# Side-chain replacements in a minibinder against a DUF2141 protein

The target is a DUF2141 domain-containing protein from Bacteroidota: MQTVVLSGLGKKQGTLYIAWYNTEVNFKKQSTPVFTRSLAVDEQEQVSVVFENIPAGRYAIAVLLDQDGNKKMSTNLLGIPREKYGFSNNVYPAFRAANWKEASFELKNTDGEIRIRMK

The starting design is a 63-residue minibinder: DSEIIREFFIYRDKVQFKILARLIIEAGGKDEELLRDFKELREQAKDFGIDQKLYDAIAARFL

The binder's first helix lies across target strands bearing Tyr17, Ala62, Leu64, Tyr85 and Phe87, and reaches loops bearing Met73, Pro81 and Phe95. Its second helix faces the target's positively charged Lys28, Lys29 and Arg96.

All structures and outcomes here are computational predictions, with nothing measured experimentally. Each candidate is compared with the running best, initially the starting design.

## F48L

Does F48L compromise recognition of the target? No, predicted recognition is essentially unaffected. In the binder's second helix, Leu48 rests against target Lys29 as phenylalanine did, suggesting that the ring is dispensable. Binder Glu43 loses a backbone hydrogen bond to target Lys28, and binder Asp47 its salt bridge to Lys29, at no evident cost. The starting design remains the running best.

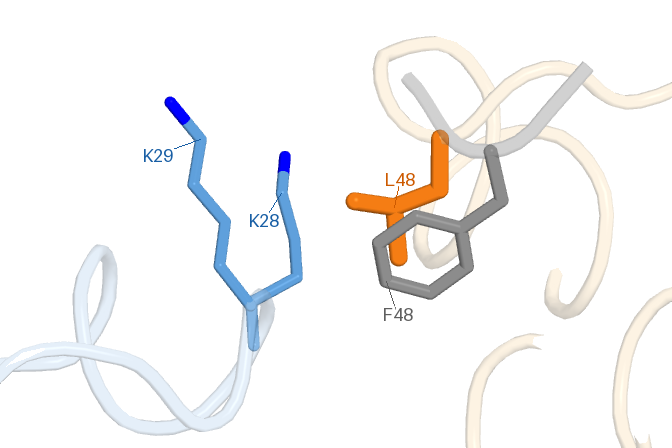
F48L beside target Lys28 and Lys29, with the old side chain gray, the new one orange and target residues blue. Each close-up shows one of several predicted models, with close polar atoms joined by dashes; the text counts only contacts that most of the models share.

## L20F

Would the L20F variant bind the target more weakly than the running best, or more strongly? More weakly, the prediction says. Leu20, in the binder's first helix, sits against target Phe95. Two aromatic rings can pair well, but this candidate cannot be placed reliably on the target, so any explanation is tentative. The rigid ring may not fit where leucine does. Leu20 stays.

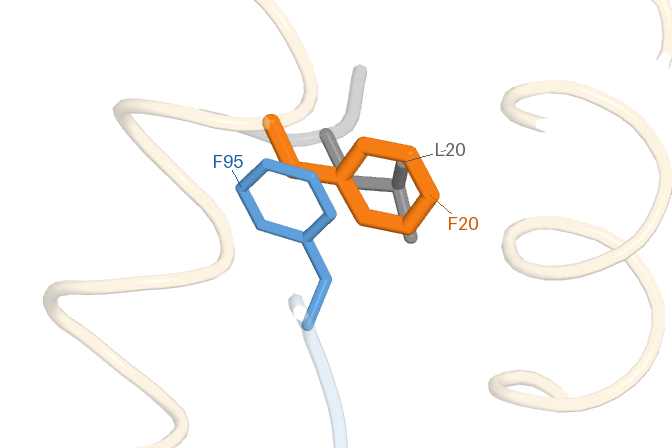
L20F with target Phe95.

## L20W

Does L20W sacrifice binding strength? Yes, a great deal of predicted strength is sacrificed. Again, no trustworthy arrangement of the complex emerges to replace the one with binder Leu20 against target Phe95. Tryptophan is larger than phenylalanine and fares worse, which suggests limited room here. The replacement is dropped.

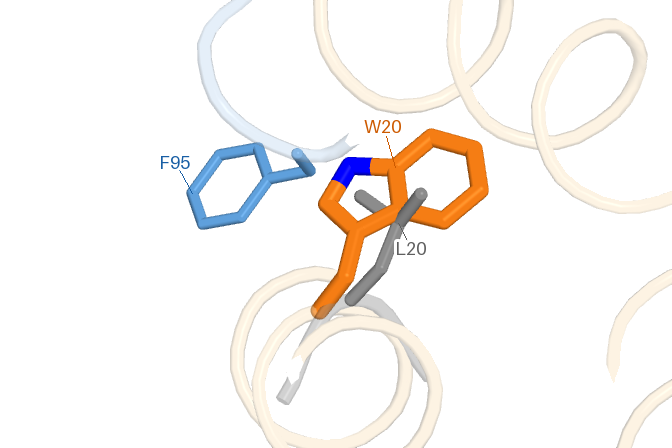
L20W with target Phe95.

## D1S and F48L

If D1S and F48L were the only differences from the running best, would binding remain the same? No, it is predicted to increase. At the binder's N-terminus, Ser1 keeps aspartate's contact with target Tyr17 but gives up the salt bridge to Lys71. Binder Leu48 has no consistent partner, and binder Gln16 loses its hydrogen bond to target Ala94.

These losses do not explain a gain. Since F48L alone was neutral, D1S probably contributes, alone or in combination, perhaps because serine caps the start of a helix well. Both replacements enter the running best.

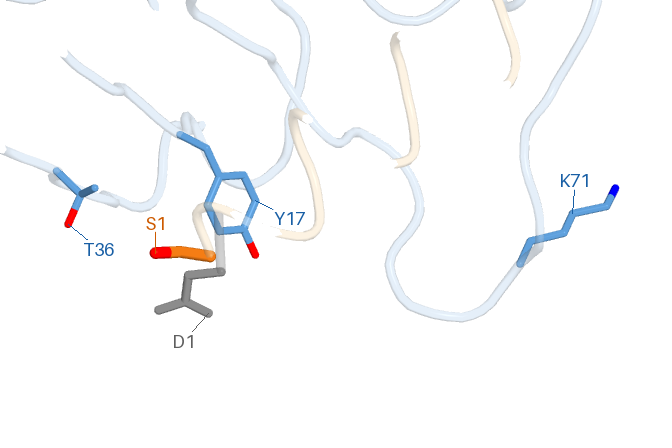
D1S with target Tyr17, Thr36 and Lys71.

## L41D

Does the L41D variant retain, exceed or fall short of the binding of the running best? It falls short in the prediction. Like leucine, Asp41 in the binder's second helix touches target Arg96, and it adds a hydrogen bond to the backbone of Ala97. Farther away, binder Ile4 loses target Asp66, and binder Ile5 loses Gln30 and Ala62. Leucine's nonpolar bulk may matter more to seating the helices than the added bond does. Leu41 is kept.

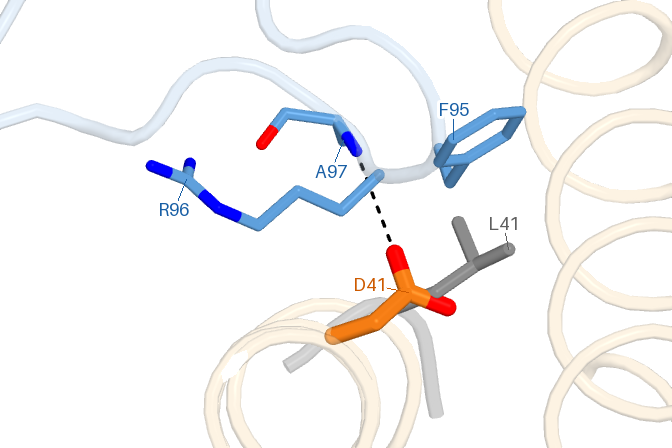
L41D with target Phe95, Arg96 and Ala97.

## F8V

Does F8V disrupt the binder's association with the target? Yes, modelled association suffers. From the first helix, binder Phe8 spans target Leu64, Met73, Pro81, Glu83 and Tyr85. Valine no longer reaches Glu83 or Tyr85, and binder Arg12 trades its hydrogen bond with Tyr85 for one to the Pro81 backbone. The small branched side chain probably leaves this largely nonpolar patch underfilled, so Phe8 stays.

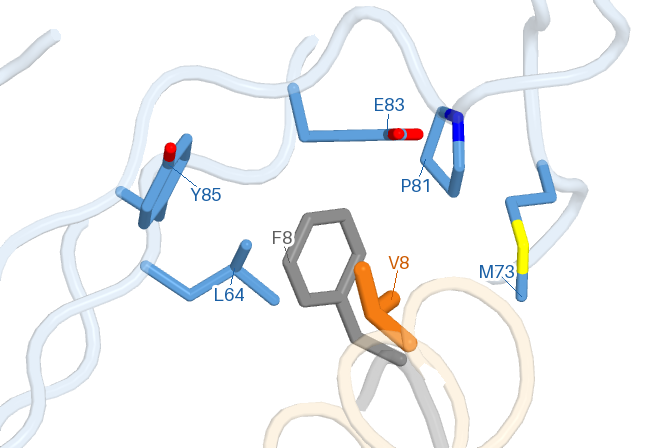
F8V among target Leu64, Met73, Pro81, Glu83 and Tyr85.

## R12A and Q16E

Do R12A and Q16E together compromise recognition of the target? Yes, predicted recognition is severely compromised, and the binder's position becomes uncertain. In the running best's first helix, Arg12 lies against target Pro81 and Tyr85 and hydrogen-bonds to the latter, while Gln16 touches target Phe95. Alanine removes arginine's reach and bonding groups, and glutamate puts a charge beside an aromatic ring. Either could be responsible, and neither is carried forward.

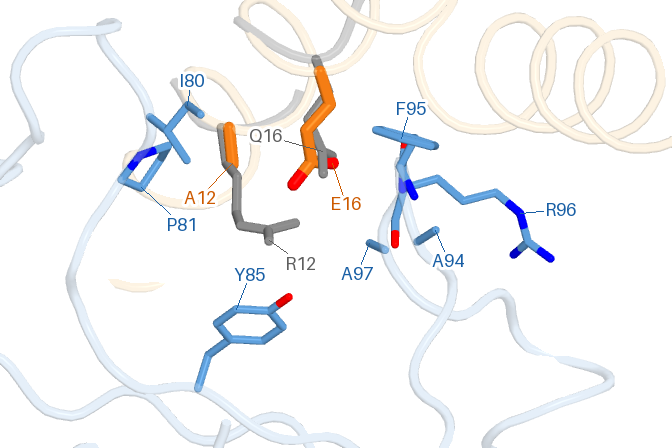
R12A and Q16E near target Pro81, Tyr85, Phe95 and Arg96.

## S1P

Would the S1P variant bind more weakly than the running best, or more strongly? More weakly, according to the prediction. The binder's first residue still touches target Tyr17. Binder Gln16 regains its bond to target Ala94, while binder Ile5 loses Ala62. The contacts give no clear cause, though proline lacks the helix-capping side-chain oxygen that serine and aspartate offer. Ser1 is retained.

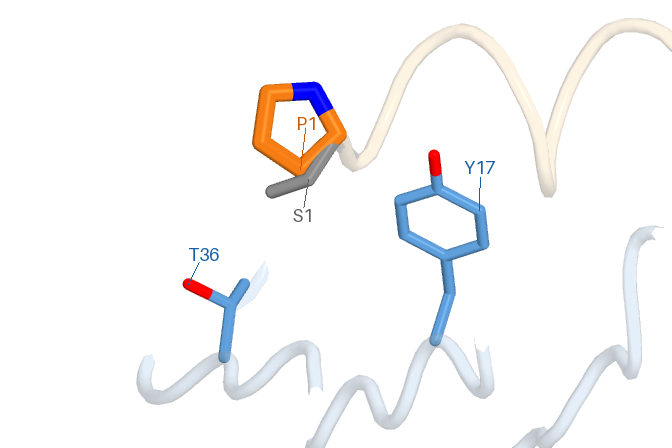
S1P with target Tyr17 and Thr36.

## E40S

Does E40S sacrifice binding strength? Yes, predicted strength drops. Glu40, in the binder's second helix, lies along target Arg96 and hydrogen-bonds to Asn99, whereas serine only grazes Arg96. Binder Gln44 also loses its bond to the backbone of target Ala97, although binder Asp47 gains a salt bridge to Lys28. Removing a negative charge near the arginine is a plausible cost, and the candidate is set aside.

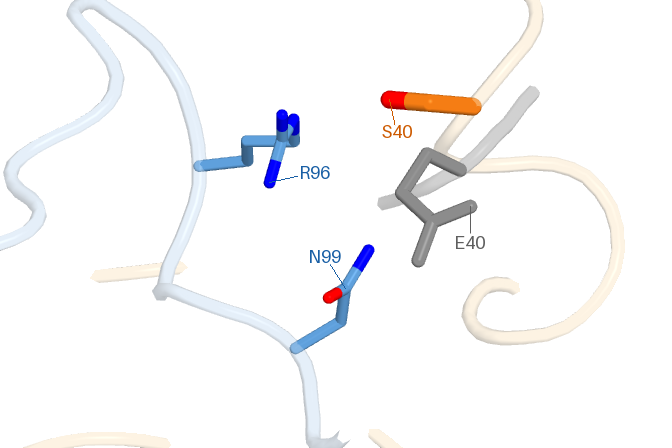
E40S with target Arg96 and Asn99.

## E40K and Q44M

If E40K and Q44M were the only differences from the running best, would binding remain the same? No, it is expected to decrease. Binder Lys40 brings a positive charge close to target Arg96 and lacks glutamate's bond to Asn99. A turn along the helix, binder Met44 only brushes target Lys28 and cannot make glutamine's hydrogen bond to the Ala97 backbone. Repulsion and lost bonding are both plausible causes, but this candidate cannot separate them. Neither replacement is kept.

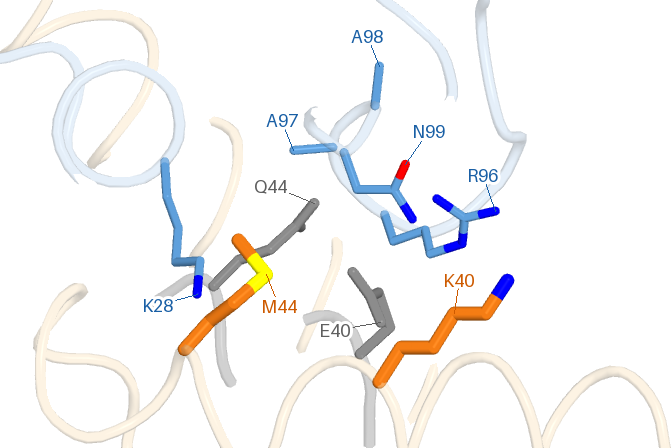
E40K and Q44M with target Lys28, Arg96, Ala97 and Asn99.

## R6S

Does the R6S variant retain, exceed or fall short of the binding of the running best? Its computed binding falls short. Ser6, in the binder's first helix, preserves arginine's hydrogen bond to the backbone of target Lys29 and its contact with Gln30, so the contacts leave the decline unexplained. One possibility is that serine supports a helix less well than arginine. Arg6 stays.

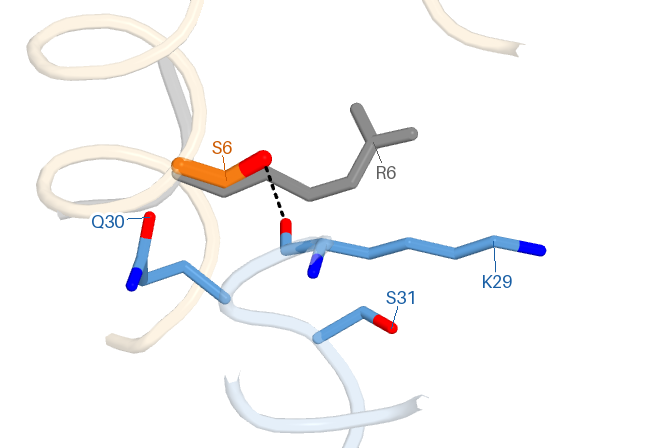
R6S with target Lys29, Gln30 and Ser31.

## I5M and Y11F

Do I5M and Y11F disrupt the binder's association with the target? Yes, association is predicted to weaken. In the binder's first helix, Met5 keeps isoleucine's contacts with target Tyr17 and Ala62, loses Gln30, and reaches Ala19, Val63 and Leu64. Binder Phe11 meets target Met73, Thr75 and Pro81 just as tyrosine did. Broader contact therefore need not mean a better design. Methionine's flexibility or the missing tyrosine hydroxyl could be the cost, and both replacements are dropped.

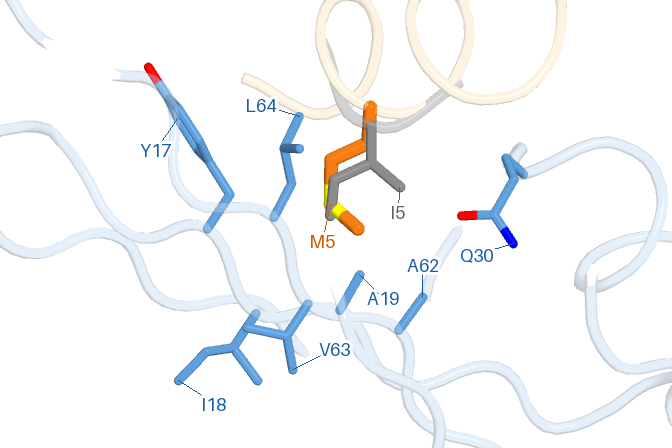
I5M near target Tyr17, Ala19, Gln30, Ala62, Val63 and Leu64.

## E43S

Does E43S compromise recognition of the target? No, modelled recognition is about the same. Glu43, in the binder's second helix, makes only glancing contact with target Lys28, while serine hydrogen-bonds to it. A bond to a flexible lysine may be worth little, or may simply offset the lost charge attraction. The running best keeps Glu43.

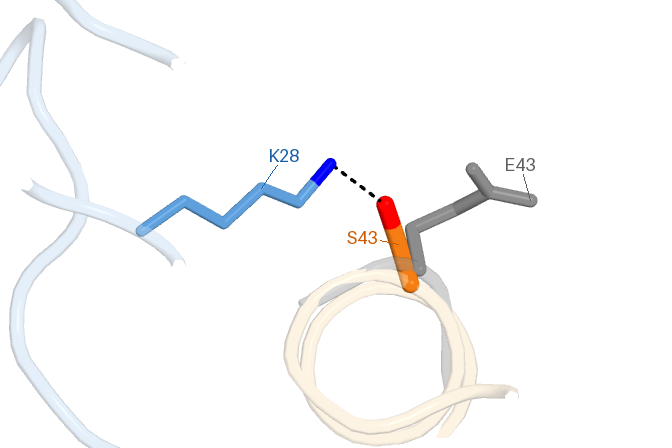
E43S with target Lys28.

## E40D

Would the E40D variant bind more weakly than the running best, or more strongly? More strongly, the prediction indicates. The shorter binder Asp40 only skims target Arg96 and gives up the bond to Asn99. Binder Gln16 bonds to target Ala94 again. Binder Asp37 exchanges its salt bridge with Arg96 for contact with target Phe95, which binder Ile19 and Leu34 lose.

These shifts do not clearly explain the gain. Unlike serine or lysine, however, aspartate preserves the negative charge, which suggests that charge matters more here than reach. E40D joins the running best.

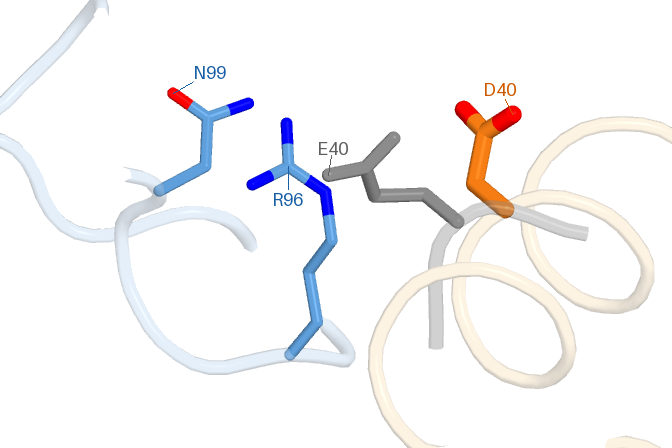
E40D with target Arg96 and Asn99.

## L41K

Does L41K sacrifice binding strength? Yes, the predicted loss is large. Binder Lys41 still touches target Arg96, but now sets a positive charge beside it. Binder Gln44 loses its bond to target Ala97 and binder Ile5 loses Ala62, though binder Asp37 recovers its salt bridge to Arg96. With both aspartate and lysine faring poorly, position 41 seems to need a nonpolar side chain, and repulsion may add to lysine's penalty. Leu41 stays.

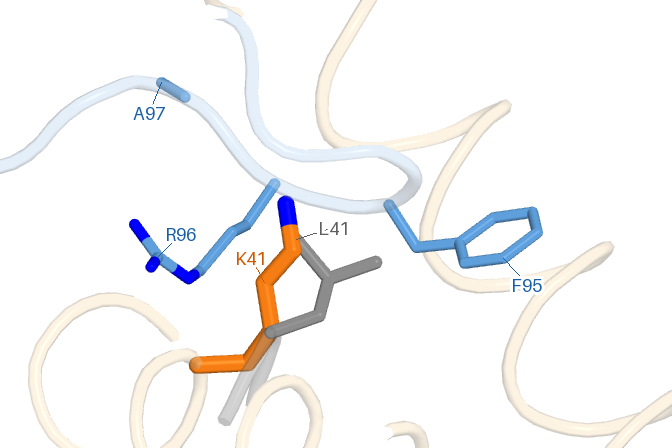
L41K with target Phe95, Arg96 and Ala97.

## D13N

If D13N were the only difference from the running best, would binding remain the same? No, it is predicted to increase greatly. Asp13, in the binder's first helix, lightly touches target Arg96 and Ala97, and asparagine makes no lasting contact at all. Binder Asp40 now forms a salt bridge with Arg96, and binder Gln44 settles against that arginine too. Binder Ile5 and Phe8 lose target Gln30 and Pro81, respectively.

The benefit appears indirect. Removing a competing negative charge may free Arg96 to pair with the second helix. D13N is carried into the running best.

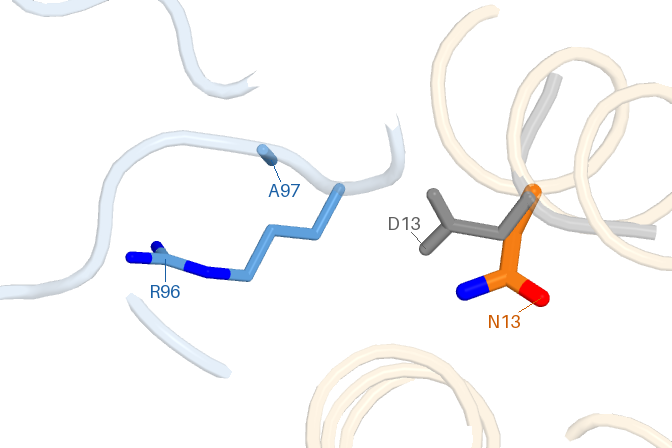
D13N with target Arg96 and Ala97.

## Y11I

Does the Y11I variant retain, exceed or fall short of the binding of the running best? It falls far short in the prediction. Binder Tyr11 lies against target Thr75 and Pro81 and, in this running best, hydrogen-bonds to the backbone of Gly79. Isoleucine touches Met73 and Pro81 but loses Thr75 and the bond. This loop probably suits a long, flat ring with a polar tip, so Tyr11 is kept.

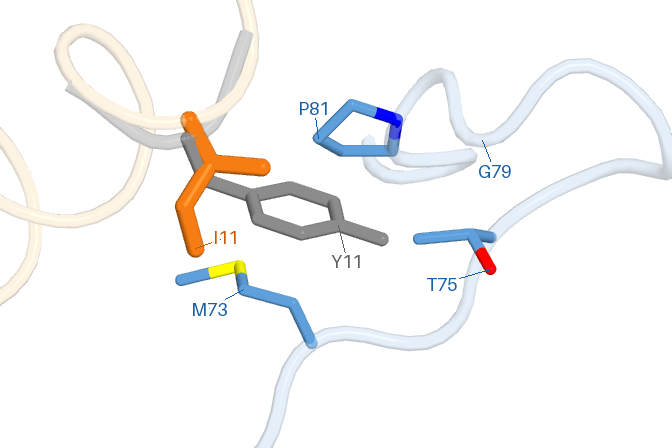
Y11I with target Met73, Thr75, Gly79 and Pro81.

## I19V

Does I19V disrupt the binder's association with the target? No, computed association is roughly unchanged. Ile19, in the binder's first helix, rests on target Ile80, while the shorter valine makes only faint contact with Phe95. The Ile80 contact from this position seems to contribute little. With no gain, the running best keeps Ile19.

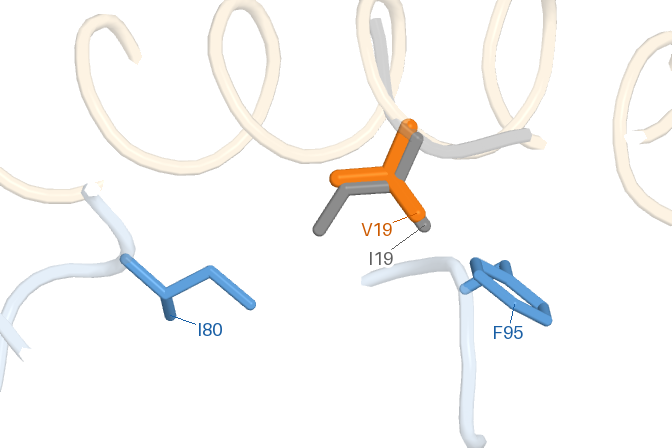
I19V with target Ile80 and Phe95.

## L34A

Does L34A compromise recognition of the target? Yes, predicted recognition falls sharply. Leu34, in the binder's second helix, hardly meets target Phe95, and alanine actually makes fuller contact with it. Meanwhile binder Gln44 loses its close fit against target Arg96 and Ala97, and binder Ile5 loses Ala62. Leucine may support the binder's own core, with its removal letting the helices shift. Leu34 stays.

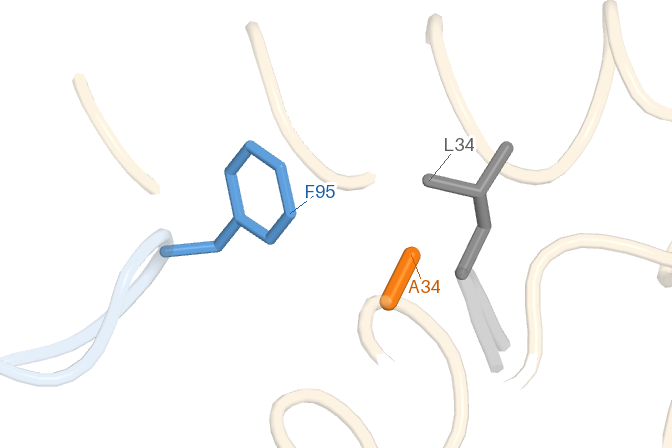
L34A with target Phe95.

## The best design and what the target wants

The best design overall carries D1S, D13N, E40D and F48L. It is predicted to bind far better than the starting design, through a confidently modelled interface.

Its sequence is: SSEIIREFFIYRNKVQFKILARLIIEAGGKDEELLRDFKDLREQAKDLGIDQKLYDAIAARFL

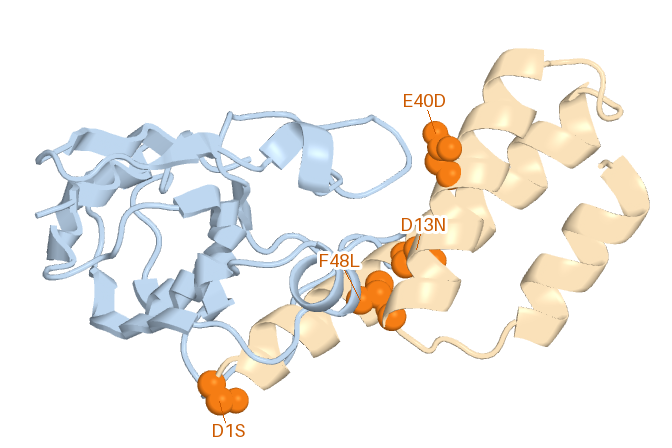
The whole final complex, with the target pale blue, the binder pale orange and side chains that differ from the start as orange spheres.

Along the binder's first helix, the predictions favor large aromatic side chains at positions 8 and 11: phenylalanine over target Leu64, Met73 and Tyr85, and tyrosine reaching the Gly79 backbone. Binder position 20 favors leucine over bulkier rings beside target Phe95. Binder Arg12 and Gln16, which bond to target Tyr85 and Ala94, are best kept, though they were only changed together. Binder Ile4, Ile5 and Phe9 also cover the target's strands, but their individual importance is untested.

Around target Arg96, the predictions favor carefully placed charge: aspartate at binder position 40, neutral asparagine at 13 and nonpolar leucine at 41, with Gln44 bonding to the backbone of target Ala97. They also favor the binder's Ser1, Arg6 and Leu34, for reasons that direct contacts do not settle, while binder positions 19, 43 and 48 tolerate the smaller side chains tried.

The predictions argue against shrinking the binder's aromatic residues at 8 and 11, crowding target Phe95, placing lysine beside target Arg96, or trimming a leucine merely because it makes little contact with the target.